The target is dolichol monophosphate mannose synthase from Enterobacterales.

Target sequence: MTSSNLCYTRSDISYCIWLYLCGKQVSCGTSEIGSEFGLSVYQARYYLLQLCRENKVRRLLSGRGRPALWLGVKSPSTLDCIMSVVK

Starting minibinder sequence: QMSRRQMRRALIGAIRQLLEMLRAGEASERLFEALLFALRNGARISGERGRRQLERLAREMRRAIERIRRPREIREASIRIAEAGLRILESQ

A model of the two together, with the target as the first chain:
């Protein structure tokens, strides 16, 4: 085991972001996700866009010049994804 | 690679989703096992007090899976255990 900041080899940060968003059930800004996961805004956006391509996150457009909001989308594979993180 | 904070946030999200499934009436062995694994992982990343509390909940969950015959009774126990696990994880 590493230091107090333990790492899990089967954990994918994008899946963990998705789990967080689905559990929260409200939309989040990119900077909030970055803060929660210790990521830069650019890293957080990278994972969020990947999740959008996989239909696990929906990008909510609130208008010109407003920050993007992201909402977790449940899928038929939700339990499989949870198992991949926790097992 | 994930830190304890990152994993704690993911586990809270995971248990919330499991709880939603349980409350909707789902009662599969895989669902119960997912909760058990989530509680064990929560214990591993918690401080001493949180670890003891979450290990106790994990033991309660395992006993429910092993000893209760009716899946709906396991589901009802699982709901209470998941709710308790969330309170512990969210308090950290």
């Amino acid at each position: 085991m590493t230091s107090s900041n333990l790492c899990y080899t089967r954990s994918d940060i994008s899946y963990c972001i998705w789990l967080y968003l689905c559990g929260k059930q409200v939309s989040c800004g990119t900077s909030e996700i970055g803060s929660e996961f210790g990521l830069s805004v650019y890293q957080a956006r990278y994972y969020l866009l990947q999740l959008c391509r996989e239909n696990k996150v929906r990008r909510l457009l609130s208008g010109r010049g407003r920050p993007a909001l992201w909402l977790g989308v449940k899928s038929p594979s939700t339990l499989d994804c949870i198992m991949s993180v926790v097992k | 690679q994930m830190s304890r904070r990152q994993m704690r946030r993911a586990l809270i999200g995971a248990i919330r989703q499991l709880l939603e499934m349980l409350r909707a009436g789902e009662a599969s062995e895989r669902l119960f096992e997912a909760l058990l694994f989530a509680l064990r992982n929560g214990a591993r990343i918690s401080g001493e007090r949180g670890r003891r509390q979450l290990e106790r909940l994990a033991r309660e969950m395992r006993r429910a899976i092993e000893r209760i015959r009716r899946p709906r009774e396991i589901r009802e126990a699982s709901i209470r255990i998941a709710e308790a696990g969330l309170r512990i994880l969210e308090s950290q």

All structures and binding effects here are computed rather than measured, so they may be mistaken.

Q: In round 1, how would you characterise the impact of the binder swaps F37M/N41R on the bound state?

A: The predicted bound state is about as stable as before, so the starting design remains the incumbent. In the binder's second helix, Met37 covers the same target residues as the phenylalanine: Met83, Val86 and Lys87. Binder Arg41 gives up the asparagine's contacts with target Val86 and hydrogen bonds to the backbone of Val85 and Lys87.

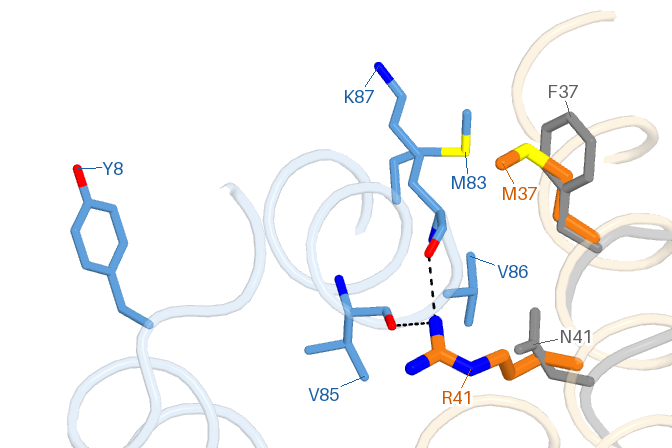
F37M/N41R near target Met83, Val85, Val86 and Lys87, with old side chains gray, new ones orange and target residues blue. Dashes in these pictures mark polar contacts in a single prediction; the description keeps to bonds found in a majority of the models.

Q: How does G13P alter the way the binder recognises the target?

A: Predicted recognition worsens, and the swap is dropped. Gly13, in the binder's first helix, only grazes target Leu19, Tyr20 and Gly23. With proline, no reliable bound arrangement emerges. Proline lacks a backbone NH and probably distorts the helix.

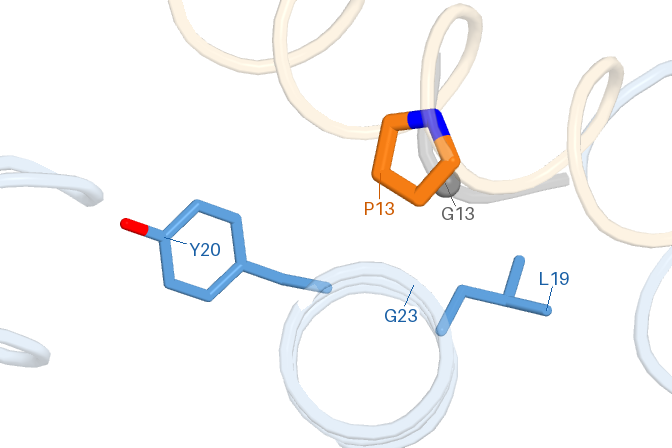
G13P beside target Leu19, Tyr20 and Gly23.

Q: Classify the effect of Q1K on interface affinity: enhancing, neutral, or detrimental?

A: Neutral, by prediction, so the incumbent stays. In the binder's opening loop, Gln1 brushes target Cys7, Tyr8 and Ile13, and lysine is just as loosely placed by Leu6 and Cys7. This end seems too peripheral for the added charge to matter.

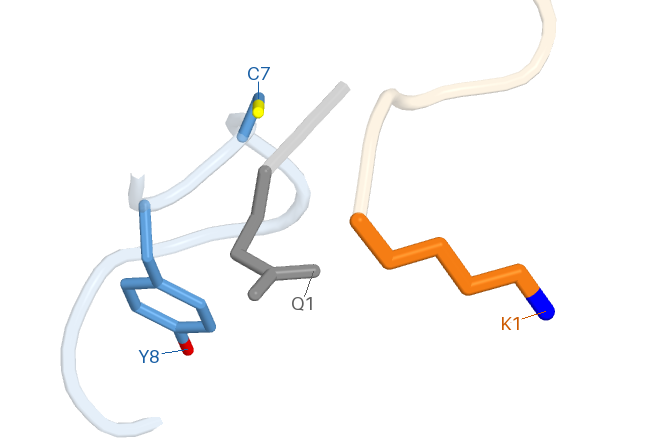
Q1K near target Cys7 and Tyr8.

Q: Gain, loss or no change from F37V?

A: A predicted loss, and the swap is discarded. Binder Phe37 lies against target Met83, Val86 and Lys87, whereas the valine variant cannot be placed with confidence. Valine may be too short to span this patch, and its beta-branching suits a helix poorly.

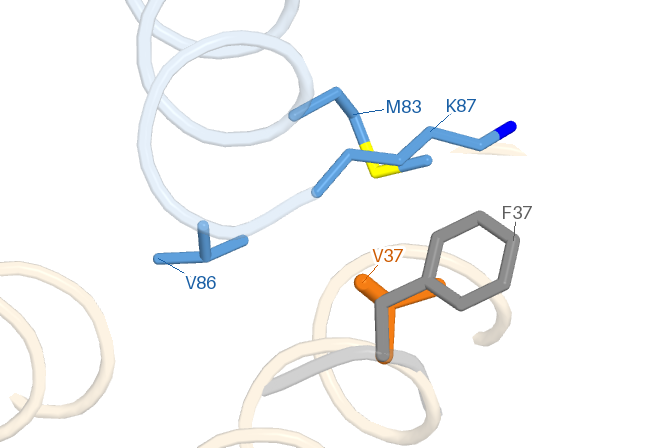
F37V with target Met83, Val86 and Lys87.

Q: Good or bad for binding: L18F?

A: Very bad, as modelled, so the binder keeps Leu18. This first-helix leucine rests on target Ile82, and phenylalanine leaves the binding geometry uncertain. Both are hydrophobic, which suggests that the ring's size or shape is the problem.

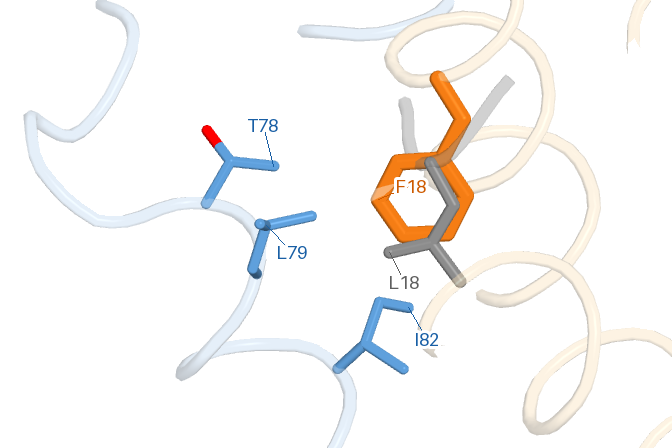
L18F near target Thr78, Leu79 and Ile82.

Q: In round 6, what does N41K do to the bound state?

A: It is predicted to stabilise it, and this variant becomes the incumbent. Binder Lys41 still lies against target Val86, but its hydrogen bond moves from the backbone of Val86 to that of Val85. A long, positive side chain plausibly suits the exposed carbonyls at the end of this target helix. Elsewhere, binder Arg5 bonds to the backbone of target Glu36, and binder Met7 and Gln17 meet target Val85 and Gly23, respectively. Arginine brings no gain in round 1, though there it comes with a second swap.

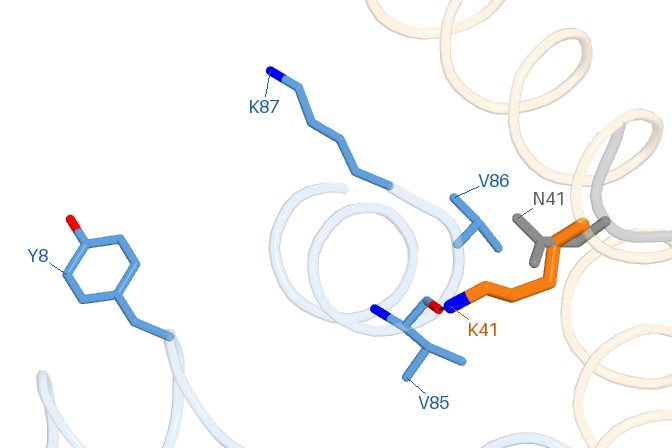
N41K with target Tyr8, Val85, Val86 and Lys87.

Q: How does L18K affect recognition of the target?

A: Computed recognition worsens sharply, and the incumbent stands. Binder Leu18's contact with target Ile82 gives way to a complex with no dependable structure. Burying a charge against that nonpolar side chain is probably costly. Together with L18F, this suggests that the site selects for both shape and hydrophobicity.

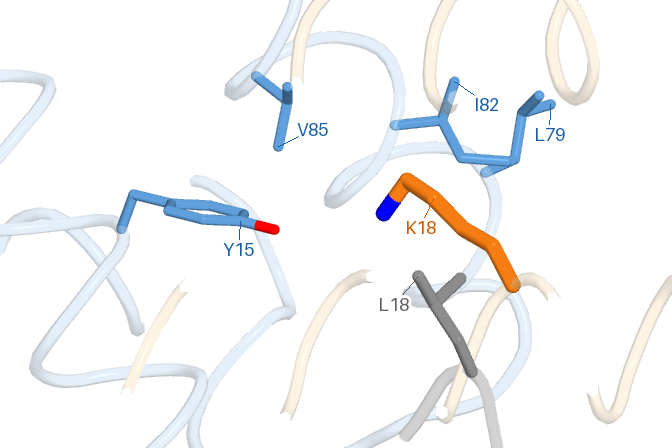
L18K among target Tyr15, Leu79, Ile82 and Val85.

Q: Is E33F enhancing, neutral, or detrimental for interface affinity?

A: Detrimental in the prediction, so it is not kept. Neither glutamate nor phenylalanine at this second-helix position holds a steady target contact in this comparison. Binder Met2 loses target Ile13, and binder Arg5 loses its bond to the backbone of target Glu36, but the local contacts do not explain why.

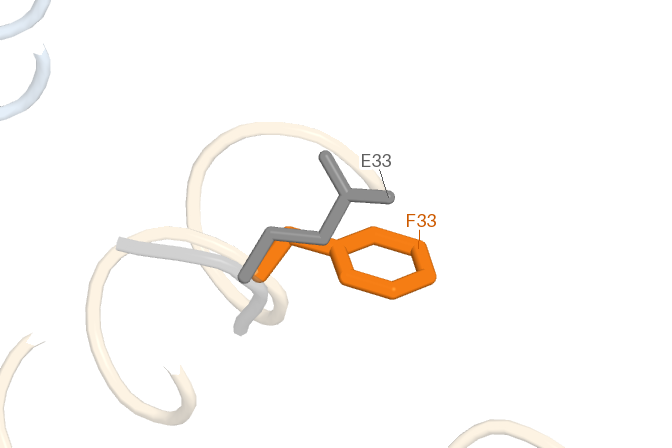
E33F on the binder, with no target residue close enough to draw.

Q: Does R9F/G13I bring a gain, a loss or no change?

A: A computed loss, and neither swap carries forward. In the first helix, binder Arg9 lies along target Tyr20, Glu36 and Phe37 and forms a salt bridge with Glu36. Phenylalanine retains only Tyr20. Binder Ile13 presses on target Leu19 and Tyr20, while binder Arg5, Met7 and Arg16 lose contacts. Added bulk may lift the helix away, but either swap could be responsible.

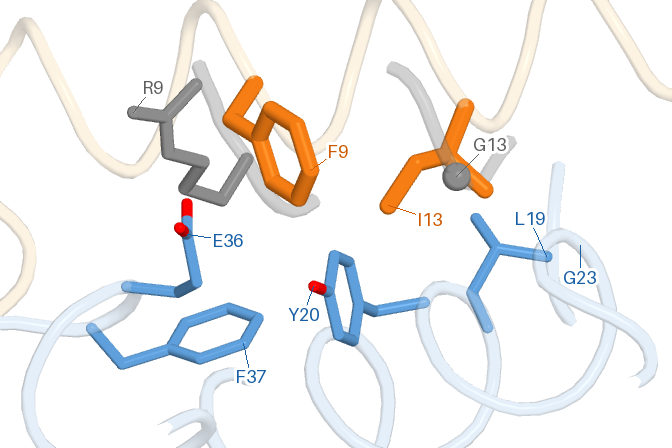
R9F/G13I with target Leu19, Tyr20, Gly23, Glu36 and Phe37.

Q: Is G13V/L18F good or bad for binding?

A: It is expected to be very bad, and the pair is dropped. In the incumbent, Gly13 skims target Leu19, Tyr20 and Gly23, and Leu18 meets target Ile82. The variant has no trustworthy placement. L18F alone is already very damaging in round 5, so valine's share is unknown.

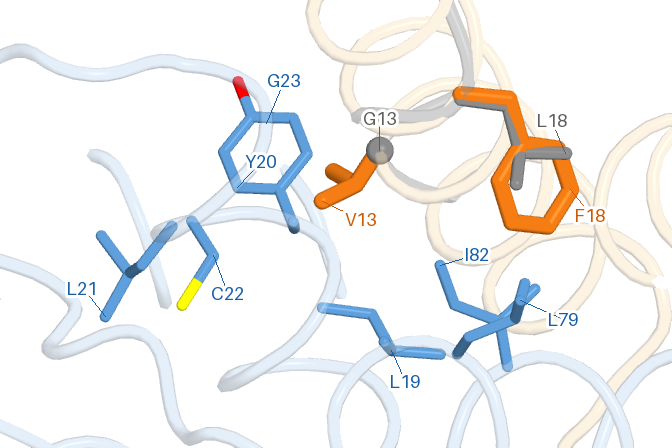
G13V/L18F laid onto the earlier design's pose, near target Leu19, Tyr20, Gly23, Leu79 and Ile82.

Q: In round 11, how would you describe the impact of Q17I/R30Q on the bound state?

A: The modelled bound state is stabilised, and both swaps enter the incumbent. In the first helix, binder Gln17 bonds to the backbone of target Leu19 and touches Cys22 and Gly23. Isoleucine forfeits the bond but adds target Lys74, Thr78 and Ile82, apparently filling a largely nonpolar space between target helices. In the second helix, binder Gln30 keeps the arginine's contact with target Leu79 and replaces its salt bridge to Asp80 with a hydrogen bond. The gain comes despite lost contacts at binder Arg5, Arg9 and Met21, and cannot be assigned to either swap alone.

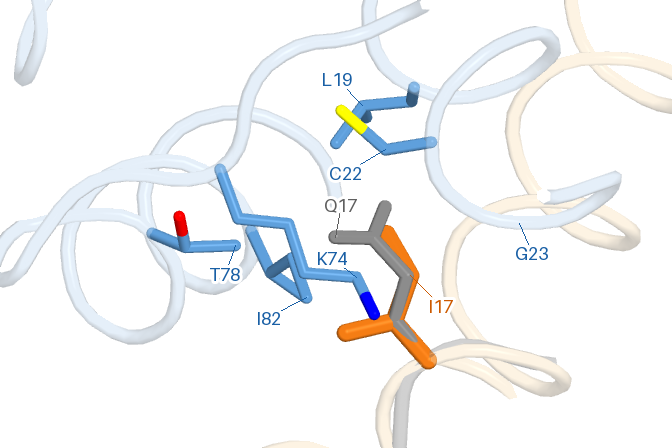
Q17I among target Leu19, Cys22, Gly23, Lys74, Thr78 and Ile82.

Q: How does A14F change the way the binder recognises the target?

A: Recognition is predicted to be far worse, so alanine stays. Ala14, in the binder's first helix, sits directly against target Ile82, and the phenylalanine variant finds no convincing fit. A space that suits a methyl group probably cannot hold a ring.

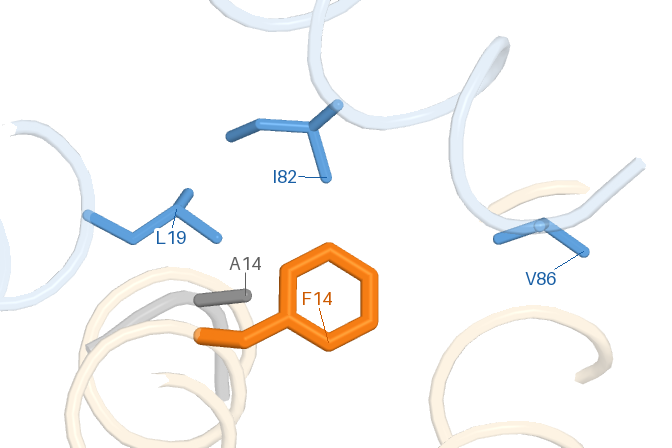
A14F with target Leu19, Ile82 and Val86.

Q: How would you classify G13M for interface affinity: enhancing, neutral, or detrimental?

A: Strongly detrimental, as computed, and the incumbent holds. Binder Met13 makes fuller contact than glycine with target Leu19, Tyr20 and Gly23. However, binder Arg16 loses target Gly23, binder Ile17 loses target Thr78, and binder Arg9 shifts its packing from target Phe37 to Glu36. Glycine seems to let the helices approach closely, so extra contact here comes at its neighbours' expense.

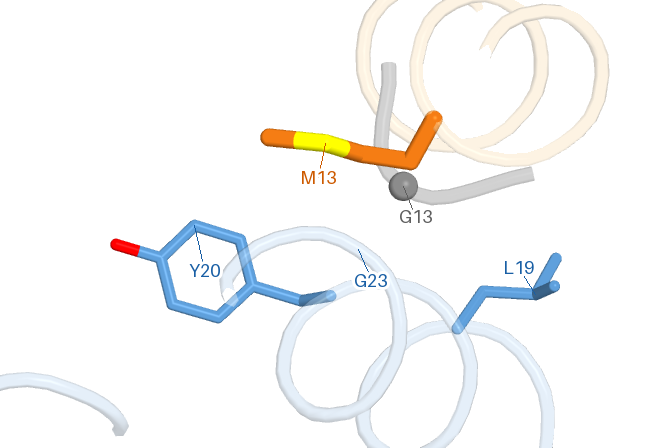
G13M against target Leu19, Tyr20 and Gly23.

Q: Gain, loss or no change from R9L?

A: A predicted gain, giving a new incumbent. Binder Leu9 surrenders the arginine's salt bridge with target Glu36 but nestles against that residue, Tyr20 and Phe37. This aromatic patch seems to reward a well-fitted hydrophobic side chain more than a charge pair. Phenylalanine reaches less of it in round 9, although G13I clouds that comparison.

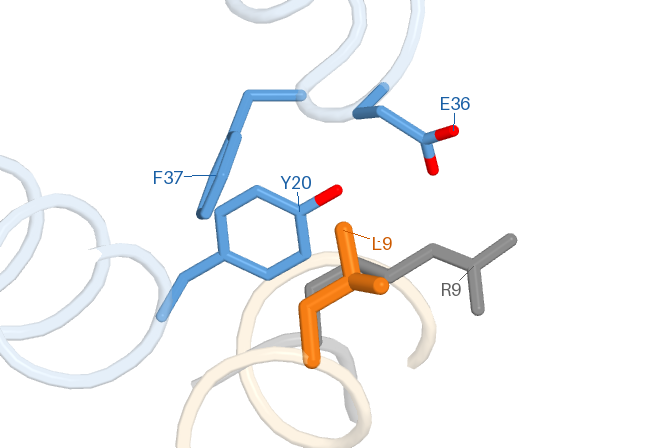
R9L with target Tyr20, Glu36 and Phe37.

Q: Good or bad for binding: I17Y/F37M?

A: Neither good nor bad in the prediction, so the incumbent is unchanged. Binder Tyr17 keeps target Thr78 and Ile82 while trading Cys22 and Gly23 for Lys74. Binder Met37 holds target Val86 but not Met83 or Lys87. Binder Ala38 also loses target Val86, and binder Lys41 its bond to target Val85. The contacts do not show what offsets these losses.

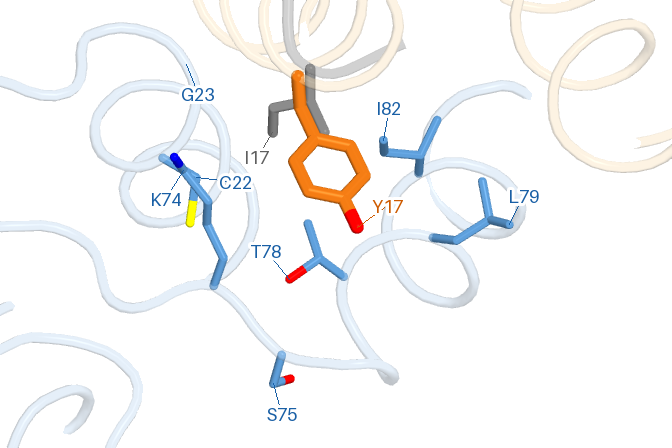
I17Y near target Cys22, Gly23, Lys74, Thr78 and Ile82.

Q: In round 16, what impact does F37L have on the bound state?

A: Its computed stability is essentially unaltered, and the swap is not adopted in this round. Binder Leu37 keeps target Met83 and Val86 but lets go of Lys87, whose backbone now bonds to binder Lys41. Binder Ala38 loses target Val86. Unlike valine, leucine appears long enough to stand in for the ring.

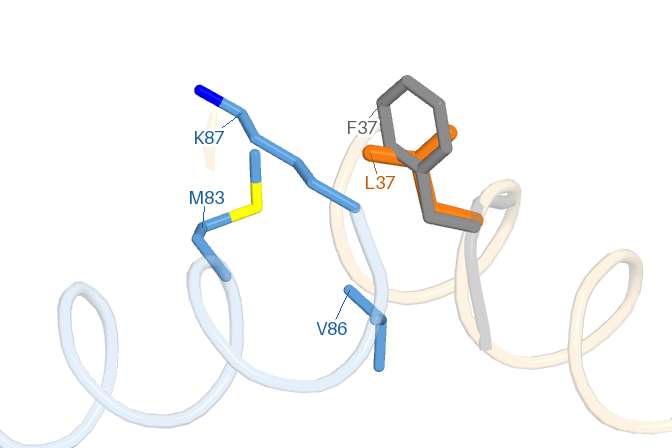
F37L beside target Met83, Val86 and Lys87.

Q: How does M2V/F37L alter recognition of the target?

A: Predicted recognition improves, and both swaps join the incumbent. In the binder's opening loop, Met2 touches target Tyr8 and Cys16, whereas valine settles against Ser11, Asp12, Ile13 and Cys16. The changes around binder Leu37 repeat those of round 16, and binder Met21 and Ala34 gain target Leu79 and Met83, respectively. Since F37L alone is neutral on the same incumbent, the compact valine probably supplies the benefit, alone or in concert with the leucine.

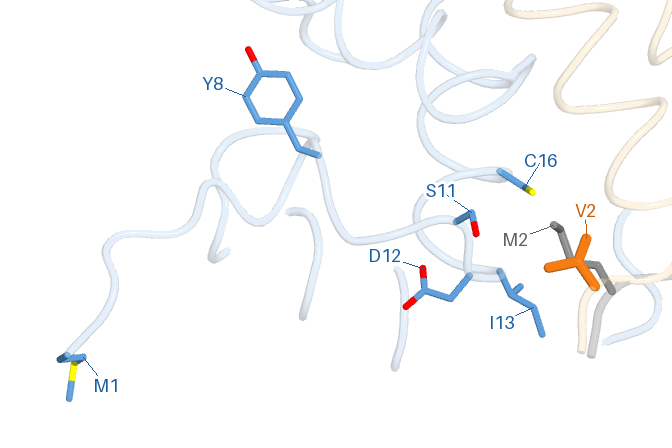
M2V with target Tyr8, Ser11, Asp12, Ile13 and Cys16.

Q: Classify the effect of G13E/K41V on interface affinity: enhancing, neutral, or detrimental?

A: Strongly detrimental, by prediction, and both swaps are dropped. No reliable complex emerges. Glutamate puts bulk and charge where binder Gly13 faces target Leu19, Tyr20 and Gly23, and a valine side chain cannot reproduce binder Lys41's hydrogen bonds to target Val85 and Lys87. Either or both could account for the decline.

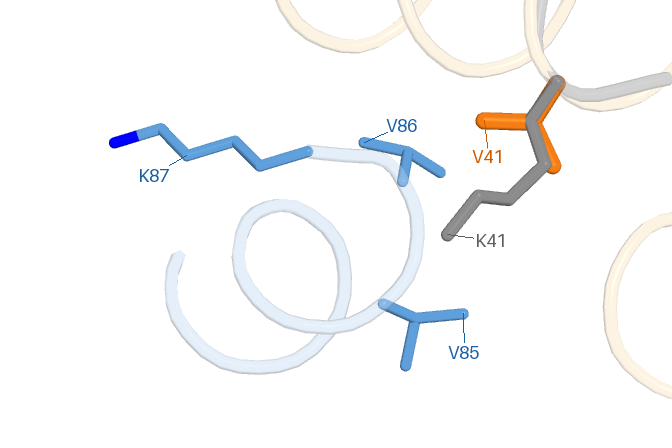
K41V laid onto the earlier design's pose, near target Val85, Val86 and Lys87.

The best design overall comes from round 17. It carries M2V/R9L/Q17I/R30Q/F37L/N41K, has a confidently modelled interface and is predicted to bind far better than the start.

Final sequence: QVSRRQMRLALIGAIRILLEMLRAGEASEQLFEALLLALRKGARISGERGRRQLERLAREMRRAIERIRRPREIREASIRIAEAGLRILESQ

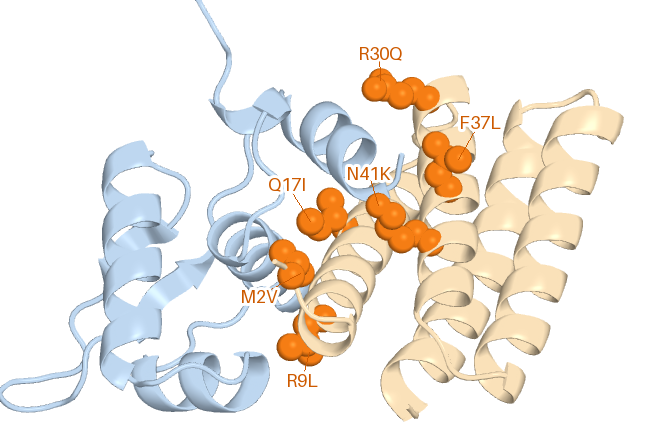
The whole final complex, with the target pale blue, the binder pale orange and side chains that differ from the start as orange spheres.

Against this target, the predictions favor two binder helices presenting closely fitted, mostly aliphatic side chains. On the first, Leu9 covers target Tyr20, Glu36 and Phe37, while binder Ala14, Ile17 and Leu18 gather around target Ile82. On the second, position 37 needs a hydrophobic side chain long enough to reach target Met83 and Val86, such as leucine or phenylalanine. In the opening loop, valine at position 2 suits the surface around target Ile13 and Cys16.

The favored design borders this core with polar contacts. Binder Lys41 bonds to the backbone at the target's C-terminal end, binder Gln30 to target Asp80, binder Arg5 to target Glu36, and binder Glu20 to target Gln25 and Lys74, although no swap tests Arg5 or Glu20.

The predictions also favor keeping the binder's Gly13, Ala14, Leu18 and Glu33, the last of which touches target Met83 in the final model. They argue against proline or bulk at binder position 13, phenylalanine at 14 or 33, a ring or a positive charge at 18, and a short, branched side chain at 37.